The target was an AMP-binding protein from Moraxellaceae, or possibly one domain of it, and the binder was a 70-residue minibinder. All structures and effects reported here were computed by a predictive model, and none was measured.

Target sequence: RLTYKALQDEVNAFACSLLKLGLKKGDRLAIWSPNCVEWTITQFAAFKAGIILVNLNTAYKSHELEYVLNKVSCKGLIIASQFKTTDYQELLTKIAPELTTCTDKVLSSERLPHLKFVIKIDDQQHTGIYRFSDLLTTPTSEQLEQLKQLARQLQFDETINIQFTSGTTGNPKGTMLTHHTILN

Starting binder sequence: SDSEDESIRAFLAFARSILAFLRANPDEVSREFIDALLEFAEDEFEDSDEEFKRRLKREVENIIDEFLNQ

Co-folded model of the target and the binder:
């Protein structure tokens, strides 16, 4: 387990890396992973950077993934390697085969037109995908100060994250959560 | 102050939203997130005055207690 200080350092490092990948305040980042330390890092890093985190149900398949990524215009997606018997990269590649040839890690997908990059929680390097651990590089003092200034600009009425639940029609239903927002 | 109240409300809304997700997905409960929540709050608001930090701590502990006793 990480110490709290080590966790805080990794949260700051990841938040700075998300900004370097081109995410801005209010952009959507999705995470498709069972609970792990990287999941926890992501929750806090998104909050610090003002990024709207979209928590995906671990049991989703390609249909739900495609629907949600497009419905909320996610710019980035973090995936685990698998959940139970489901290989997340395999399911994503069925929707976005362009991922297999995206050598600069900048995705341009016909079916996922908003998604620009993918991060994977895996020890292995994969074509077209950022490795999560590579995004934990120690930020400079300037990057940390920029992050701190961004965090001071957060406002109550901004959307904090988006949660998806099972819908009665078979499509997920999203809830935009702010301190003033009620379940849709 | 009004700015500090807004900051506490934003942080508590964040914490509640994550805990609501965890409640809806009980097989995926993250003890690490719960354990880190207070420490993260203390780090994020380290430069705030002591009255603010005490209030933040109470509110975060209340949210955790509510979650754990559900």
């Amino acid at each position: 387990r990480l110490t709290y200080k080590a966790l805080q350092d990794e949260v700051n490092a990841f938040a700075c890396s998300l900004l370097k990948l081109g995410l801005k305040k209010g952009d959507r980042l999705a995470i498709w992973s069972p609970n792990c330390v990287e999941w926890t890092i992501t929750q806090f890093a998104a909050f610090k950077a003002g990024i709207i985190l979209v928590n995906l149900n671990t049991a989703y398949k390609s249909h739900e993934l495609e629907y949600v990524l497009n419905k909320v215009s996610c710019k980035g997606l973090i995936i685990a390697s698998q959940f139970k018997t489901t290989d997340y990269q395999e399911l994503l590649t069925k929707i976005a085969p362009e991922l297999t040839t995206c050598t600069d890690k900048v995705l341009s997908s016909e079916r996922l037109p908003h998604l620009k990059f993918v991060i994977k929680i895996d020890d292995q390097q994969h074509t077209g995908i950022y490795r999560f651990s590579d995004l934990l590089t120690t930020p400079t003092s300037e990057q940390l100060e920029q992050l701190k200034q961004l965090a001071r600009q957060l406002q109550f009425d901004e959307t904090i994250n988006i949660q998806f639940t099972s819908g009665t029609t078979g499509n997920p239903k999203g809830t935009m959560l702010t301190h003033h927002t009620i379940l849709n | 102050s009004d700015s500090e109240d807004e900051s506490i409300r934003a942080f508590l809304a964040f914490a509640r939203s994550i805990l609501a997700f965890l409640r809806a997905n009980p097989d995926e409960v993250s003890r690490e997130f719960i354990d880190a929540l207070l420490e993260f709050a203390e780090d994020e608001f380290e430069d705030s005055d002591e009255e603010f930090k005490r209030r933040l701590k109470r509110e975060v502990e209340n949210i955790i207690d509510e979650f754990l006793n559900q």

The site centred on a target helix bearing Trp39, Gln43, Phe44, Phe47 and Lys48. The binder's first helix lay across these aromatic residues and reached the target strand around Asn161. A connecting loop passed target Asn35 and Thr58, and the second helix covered target Phe44 and Tyr4. Each mutant was built on the current lead, initially the starting design, and compared with it.

E39Q removed the charge from a second-helix glutamate that rested against target Tyr4. Predicted binding was essentially unchanged, and the edit was not kept. Gln39 made the same contact, which apparently did not require a charge.

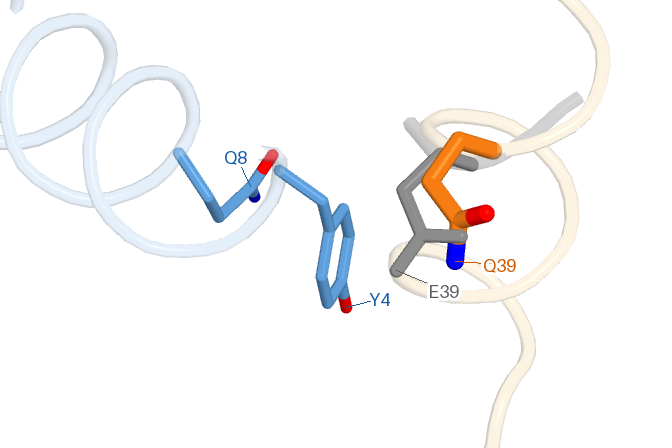
E39Q near target Tyr4 and Gln8, with the old side chain in gray, the new one in orange and target residues in blue. Here and below, any dashes link polar atoms that lie close in one sampled model; the text goes by what most predictions agree on, which may be fewer bonds.

E6R reversed the charge of a first-helix residue lying against target Phe156. It was predicted to strengthen binding, and this mutant became the current lead. Arg6 had no lasting contact with the target, so the contacts did not explain the gain.

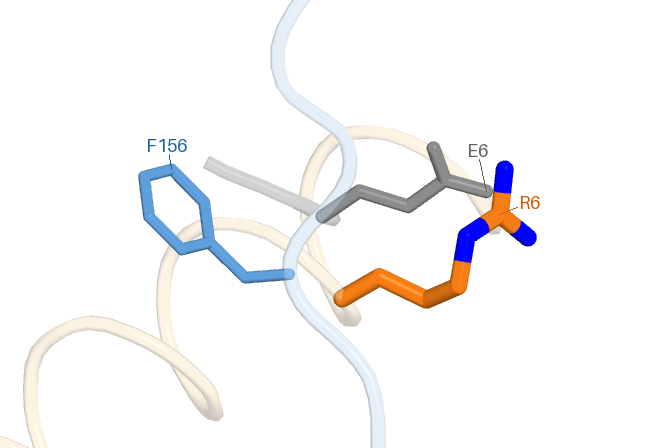
E6R beside target Phe156.

F40W+D47E enlarged a second-helix phenylalanine seated among target Tyr4, Phe44, Phe47 and Lys48, and lengthened a loop aspartate that grazed target Lys148 and Arg152. The mutant was far less likely to bind, by the model, and was dropped. It could not be placed reliably on the target. Tryptophan may have been too bulky for the space, but that is a tentative reading of a paired change.

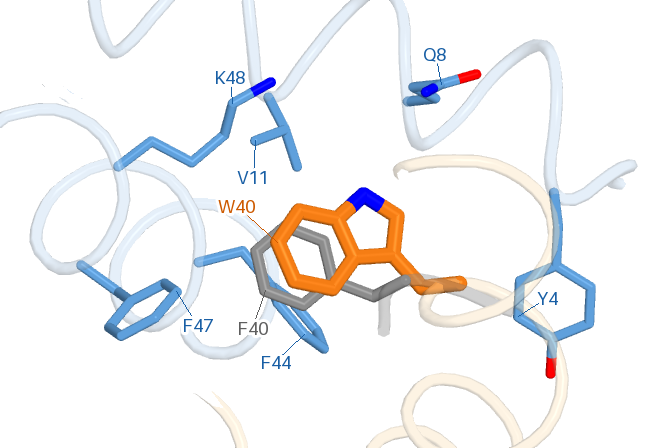
F40W with target Tyr4, Phe44, Phe47 and Lys48.

F14Y+E44R altered first-helix Phe14, which contacted target Gln43, Phe44 and Phe47, and second-helix Glu44, which touched target Phe47 and formed a salt bridge with Lys48. The pair was predicted to impair binding and was discarded. Tyr14 hydrogen-bonded to the backbone of target Gln43 but left Phe44, while Arg44 turned toward target Ala151. Binder Asp43 took over the bridge to Lys48, which apparently did not make up for the poorer aromatic packing or the charge reversal.

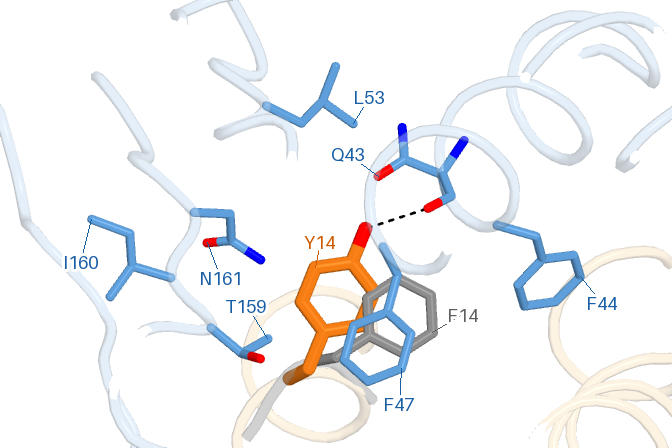
F14Y with target Gln43, Phe44, Phe47 and Asn161.

D43E lengthened a second-helix aspartate that touched target Tyr4 and hydrogen-bonded to Gln8. The mutant was expected to be a weaker binder and was not retained. Glu43 merely rested against Gln8, and binder Phe40 also lost Tyr4. With the charge unchanged, the extra methylene probably put the carboxylate out of position.

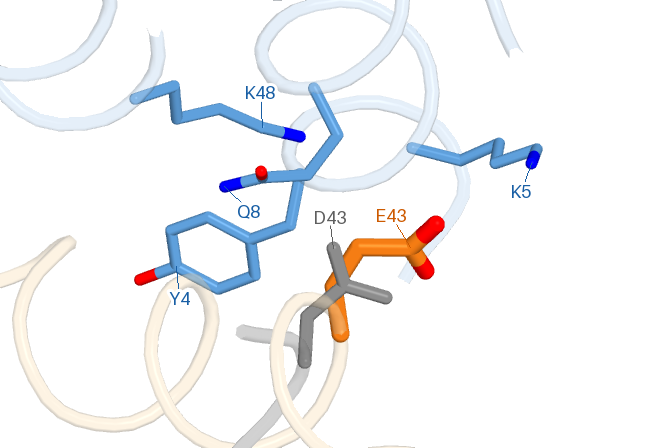
D43E with target Tyr4, Lys5, Gln8 and Lys48.

I18D put a carboxylate where a first-helix isoleucine met target Trp39. Binding was predicted to weaken sharply, so Ile18 stayed. Asp18 still touched Trp39 and gained a hydrogen bond to target Asn161, but this was unlikely to repay the cost of stripping water from a charge beside an aromatic ring.

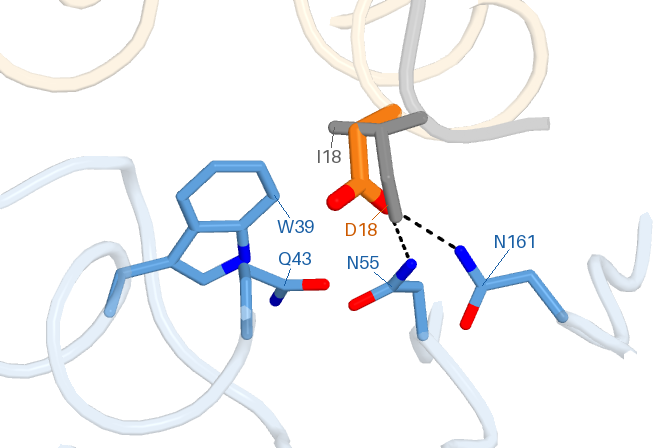
I18D with target Trp39, Gln43, Asn55 and Asn161.

L22N+E28S changed a first-helix leucine on target Trp39 and a loop glutamate whose backbone hydrogen-bonded to target Asn35. By the model, this mutant was less likely to bind, and it was set aside. Asn22 kept no stable contact, and Ser28 only brushed Asn35 and Trp39. The loss of either the nonpolar cover or the loop's hydrogen bond could have been responsible.

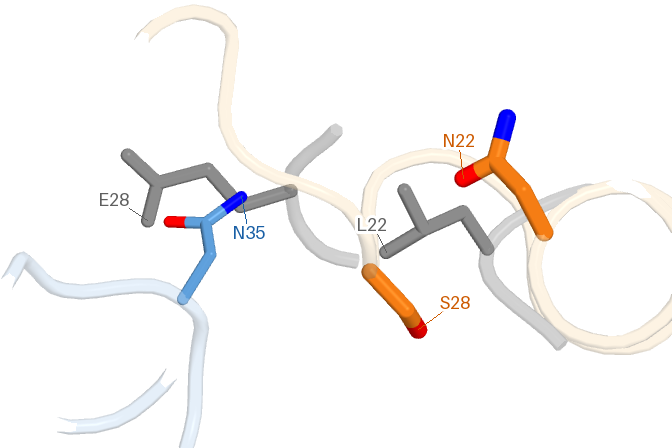
E28S and L22N near target Asn35, with the old binder superposed on the new pose.

D27E+A36L lengthened a loop aspartate at the fringe of target Phe83 and Lys84, and enlarged a second-helix alanine facing target Tyr4 and Phe44. The pair was predicted to improve binding, and both edits entered the current lead. Glu27 formed a salt bridge with Lys84. Leu36 kept the alanine's contacts and added target Leu2 and Thr3, plausibly filling empty nonpolar space, while binder Glu39 picked up a salt bridge to target Arg1. The shares of the two edits could not be separated.

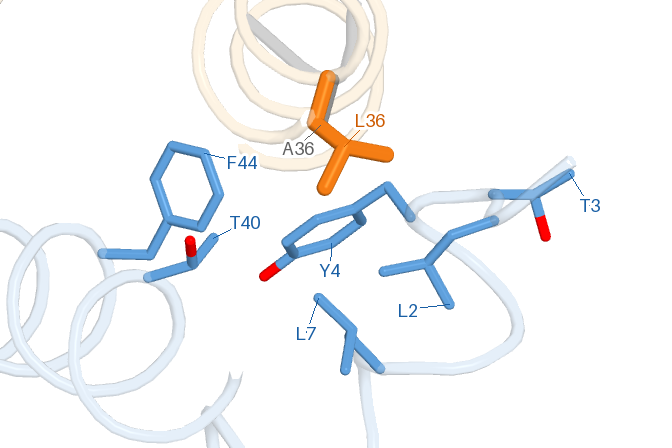
A36L with target Leu2, Thr3, Tyr4, Leu7 and Phe44.

S7D+S17L replaced two first-helix serines: Ser7 lightly touched target Gln155, and Ser17 hydrogen-bonded to target Asn161 beside Leu177. The result was expected to be a much weaker binder and was rejected. Asp7 made no persistent contact, and Leu17 kept the same neighbours without the hydrogen bond. That spot may suit a small polar residue, although the added charge could also have mattered.

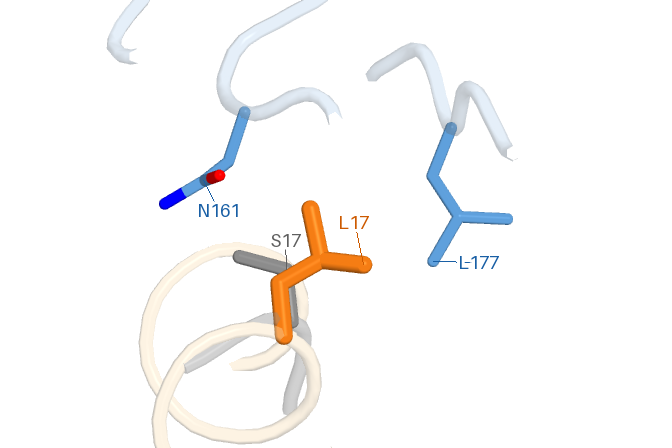
S17L with target Asn161 and Leu177.

F11V+F40Y shrank first-helix Phe11, which lay on target Phe47, and added a hydroxyl to binder Phe40, between target Tyr4, Phe44, Phe47 and Lys48. These edits were predicted to weaken binding and were not carried forward. Val11 still reached Phe47, presumably covering less of it. Tyr40 lost Lys48, and the neighbouring bond from binder Asp43 to target Gln8 disappeared.

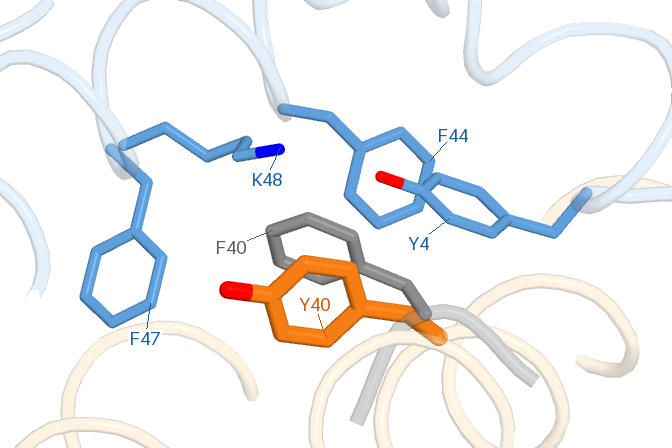
F40Y with target Tyr4, Phe44, Phe47 and Lys48.

E39R+E44Q replaced the second-helix glutamates that paired with target Arg1 and Lys48, respectively. The model made this mutant less likely to bind, and the current lead stood. Arg39 remained by target Tyr4 and Gln44 by target Phe47 and Lys48, but both salt bridges were gone, suggesting that these basic target residues favored acidic partners.

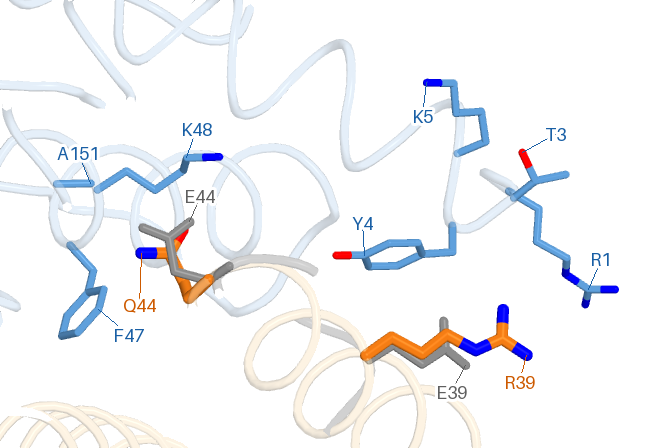
E44Q and E39R with target Arg1, Tyr4, Phe47 and Lys48.

E44I alone made the binder's contact with target Phe47 and Lys48 nonpolar. It was predicted to impair binding and was dropped. Ile44 touched both residues but could not form the salt bridge. Arginine and glutamine had also lost that bridge, and this isolated edit supported the inference that the negative charge mattered.

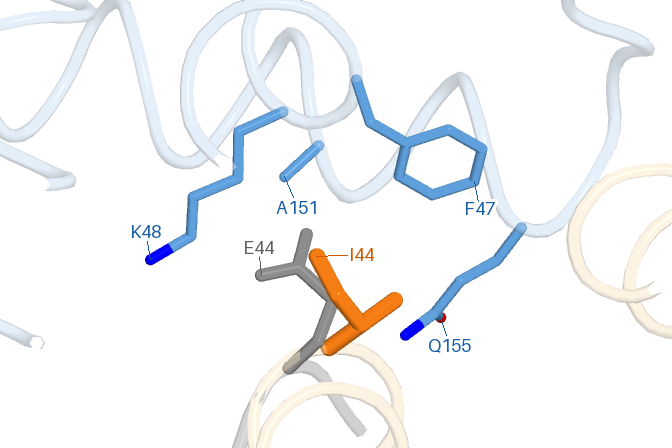
E44I with target Phe47, Lys48, Ala151 and Gln155.

A10R+F21H changed two first-helix residues. Ala10 scarcely reached target Phe47, Ile160 and His179, whereas Phe21 lay against target Trp39, Asn55 and Leu56. The mutant was expected to be a stronger binder and became the current lead. Arg10 stretched along target Phe47, Leu154 and Thr159, hydrogen-bonding to Thr159 and the Phe47 backbone. His21 retained only Asn55, while binder Asn25 gained a hydrogen bond to target Thr58. Arginine's long stem and polar tip offered the more obvious explanation, though neither edit was tested alone.

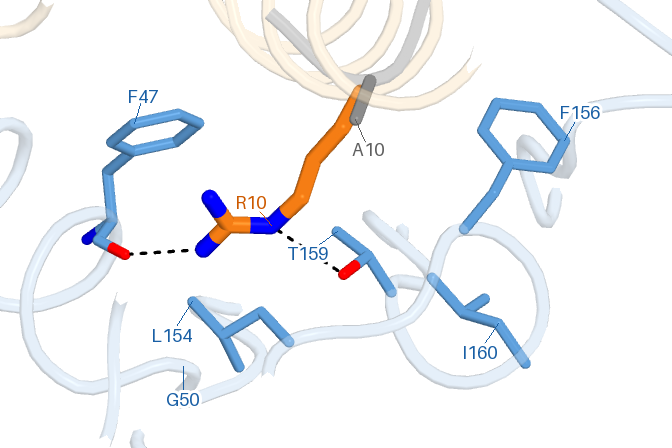
A10R with target Phe47, Gly50, Leu154 and Thr159.

E39D+F40H shortened the binder's partner for target Arg1 and put a smaller, polar ring against target Tyr4, Phe44, Phe47 and Lys48. A large drop in binding was predicted, and neither edit was kept. Asp39 preserved the salt bridge but lost a hydrogen bond to the Tyr4 backbone. His40 hydrogen-bonded to Tyr4 yet no longer reached Phe47 or Lys48. Together with the tryptophan and tyrosine mutants, this suggested a close fit for phenylalanine, although each had carried a second edit.

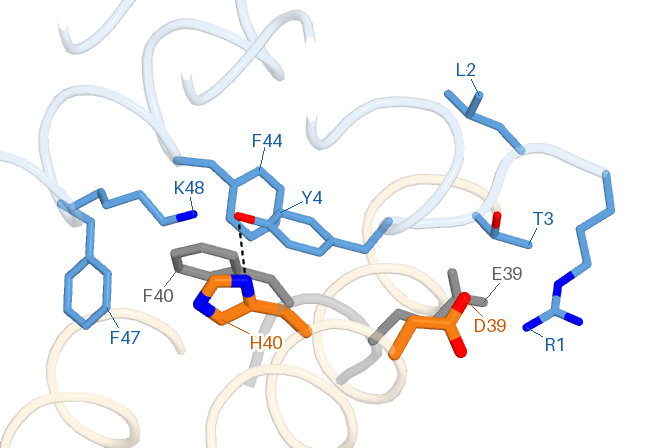
F40H and E39D with target Arg1, Tyr4, Phe44, Phe47 and Lys48.

R10E+E27L reversed the charge of the binder residue spanning target Phe47, Leu154 and Thr159, and replaced a loop glutamate that by then only skimmed target Phe83. The pair was predicted to weaken binding and was discarded. Glu10 shifted to target Asp157 and Glu158, probably poor company for another acid. Leu27 settled on target Asn35, and binder Glu28 lost its hold on target Pro34 and the Asn35 backbone.

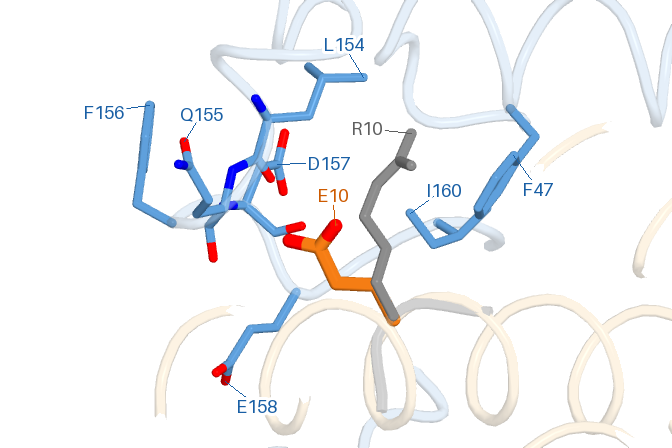
R10E with target Phe47, Leu154, Asp157 and Glu158.

L36H replaced the second-helix leucine nestled among target Leu2, Thr3, Tyr4, Leu7 and Phe44. The mutant was less likely to bind, by the model, so the leucine stayed. His36 touched Leu7 and hydrogen-bonded to the Leu2 backbone but lost the rest. As with the earlier move from alanine to leucine, this pointed to a preference for nonpolar filling.

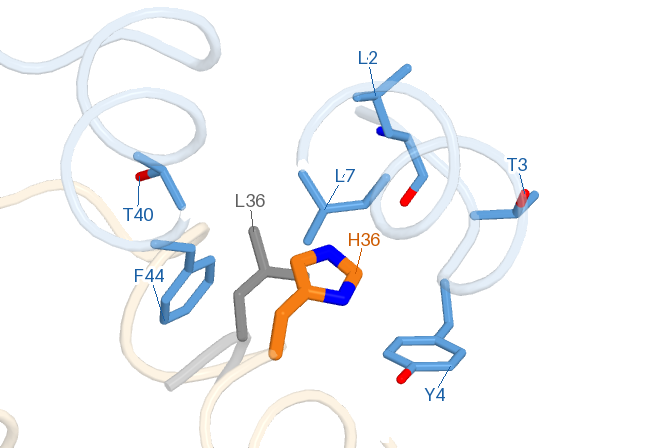
L36H with target Leu2, Thr3, Tyr4, Leu7 and Phe44.

F11P+H21I changed the first-helix residues lying on target Phe47 and Asn55, respectively. Binding was predicted to be severely impaired, and the mutant was rejected. Pro11 still touched Phe47 and Ile21 added target Trp39, but binder Arg10 lost target Thr159 and binder Ile18 lost Trp39. Proline, which lacks a backbone amide hydrogen, may have distorted the helix, so the result said little about isoleucine.

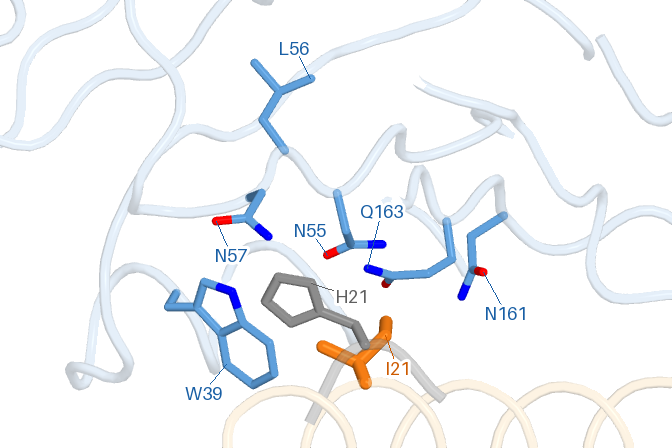
H21I with target Trp39, Asn55, Leu56 and Gln163.

R9H+F14L changed a first-helix arginine that just reached target His179 and the phenylalanine set against target Gln43, Phe44 and Phe47. The mutant was expected to be a weaker binder and was not kept. His9 lay against target His179 and Leu183, but Leu14 retained only Phe47. Like tyrosine before it, leucine lost Phe44, a plausible source of the decline.

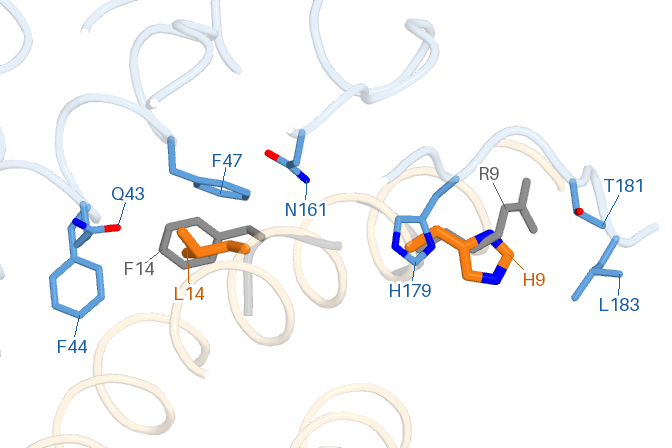
F14L and R9H with target Gln43, Phe44, Phe47, His179 and Leu183.

The best design was therefore the A10R+F21H mutant, which carried E6R+A10R+F21H+D27E+A36L relative to the start. It was predicted to bind far more strongly than the starting design, and its interface was modelled with confidence.

Final binder sequence: SDSEDRSIRRFLAFARSILAHLRANPEEVSREFIDLLLEFAEDEFEDSDEEFKRRLKREVENIIDEFLNQ

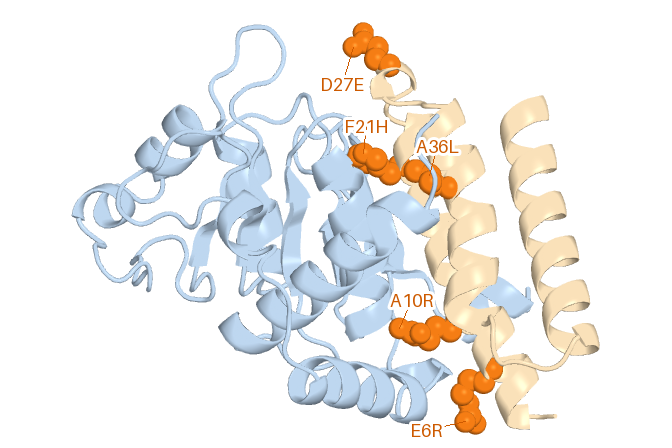
The whole final complex, with the target in pale blue, the binder in pale orange and side chains that differ from the start as orange spheres.

Overall, the predictions favored close nonpolar cover of target Tyr4, Trp39, Phe44 and Phe47. In the binder, this meant phenylalanine at 11, 14 and 40, the unedited Phe33, and aliphatic side chains at 18, 22 and 36. Around that core they favored arginine at 10, reaching target Thr159 and the Phe47 backbone, aspartate at 43 for target Gln8, and glutamate at 44 for target Lys48. Support was thinner for glutamate at 39 facing target Arg1, serine at 17, histidine at 21 and glutamate at 28 beside target Asn35.

The predictions disfavored charged or polar groups in the nonpolar core, even when these gained a hydrogen bond, as well as resized aromatic side chains at 14 and 40 and proline within the first helix. The clearest evidence came from single edits, which argued against a charge at binder position 18, a polar ring at 36, a longer acid at 43 and loss of the acid at 44.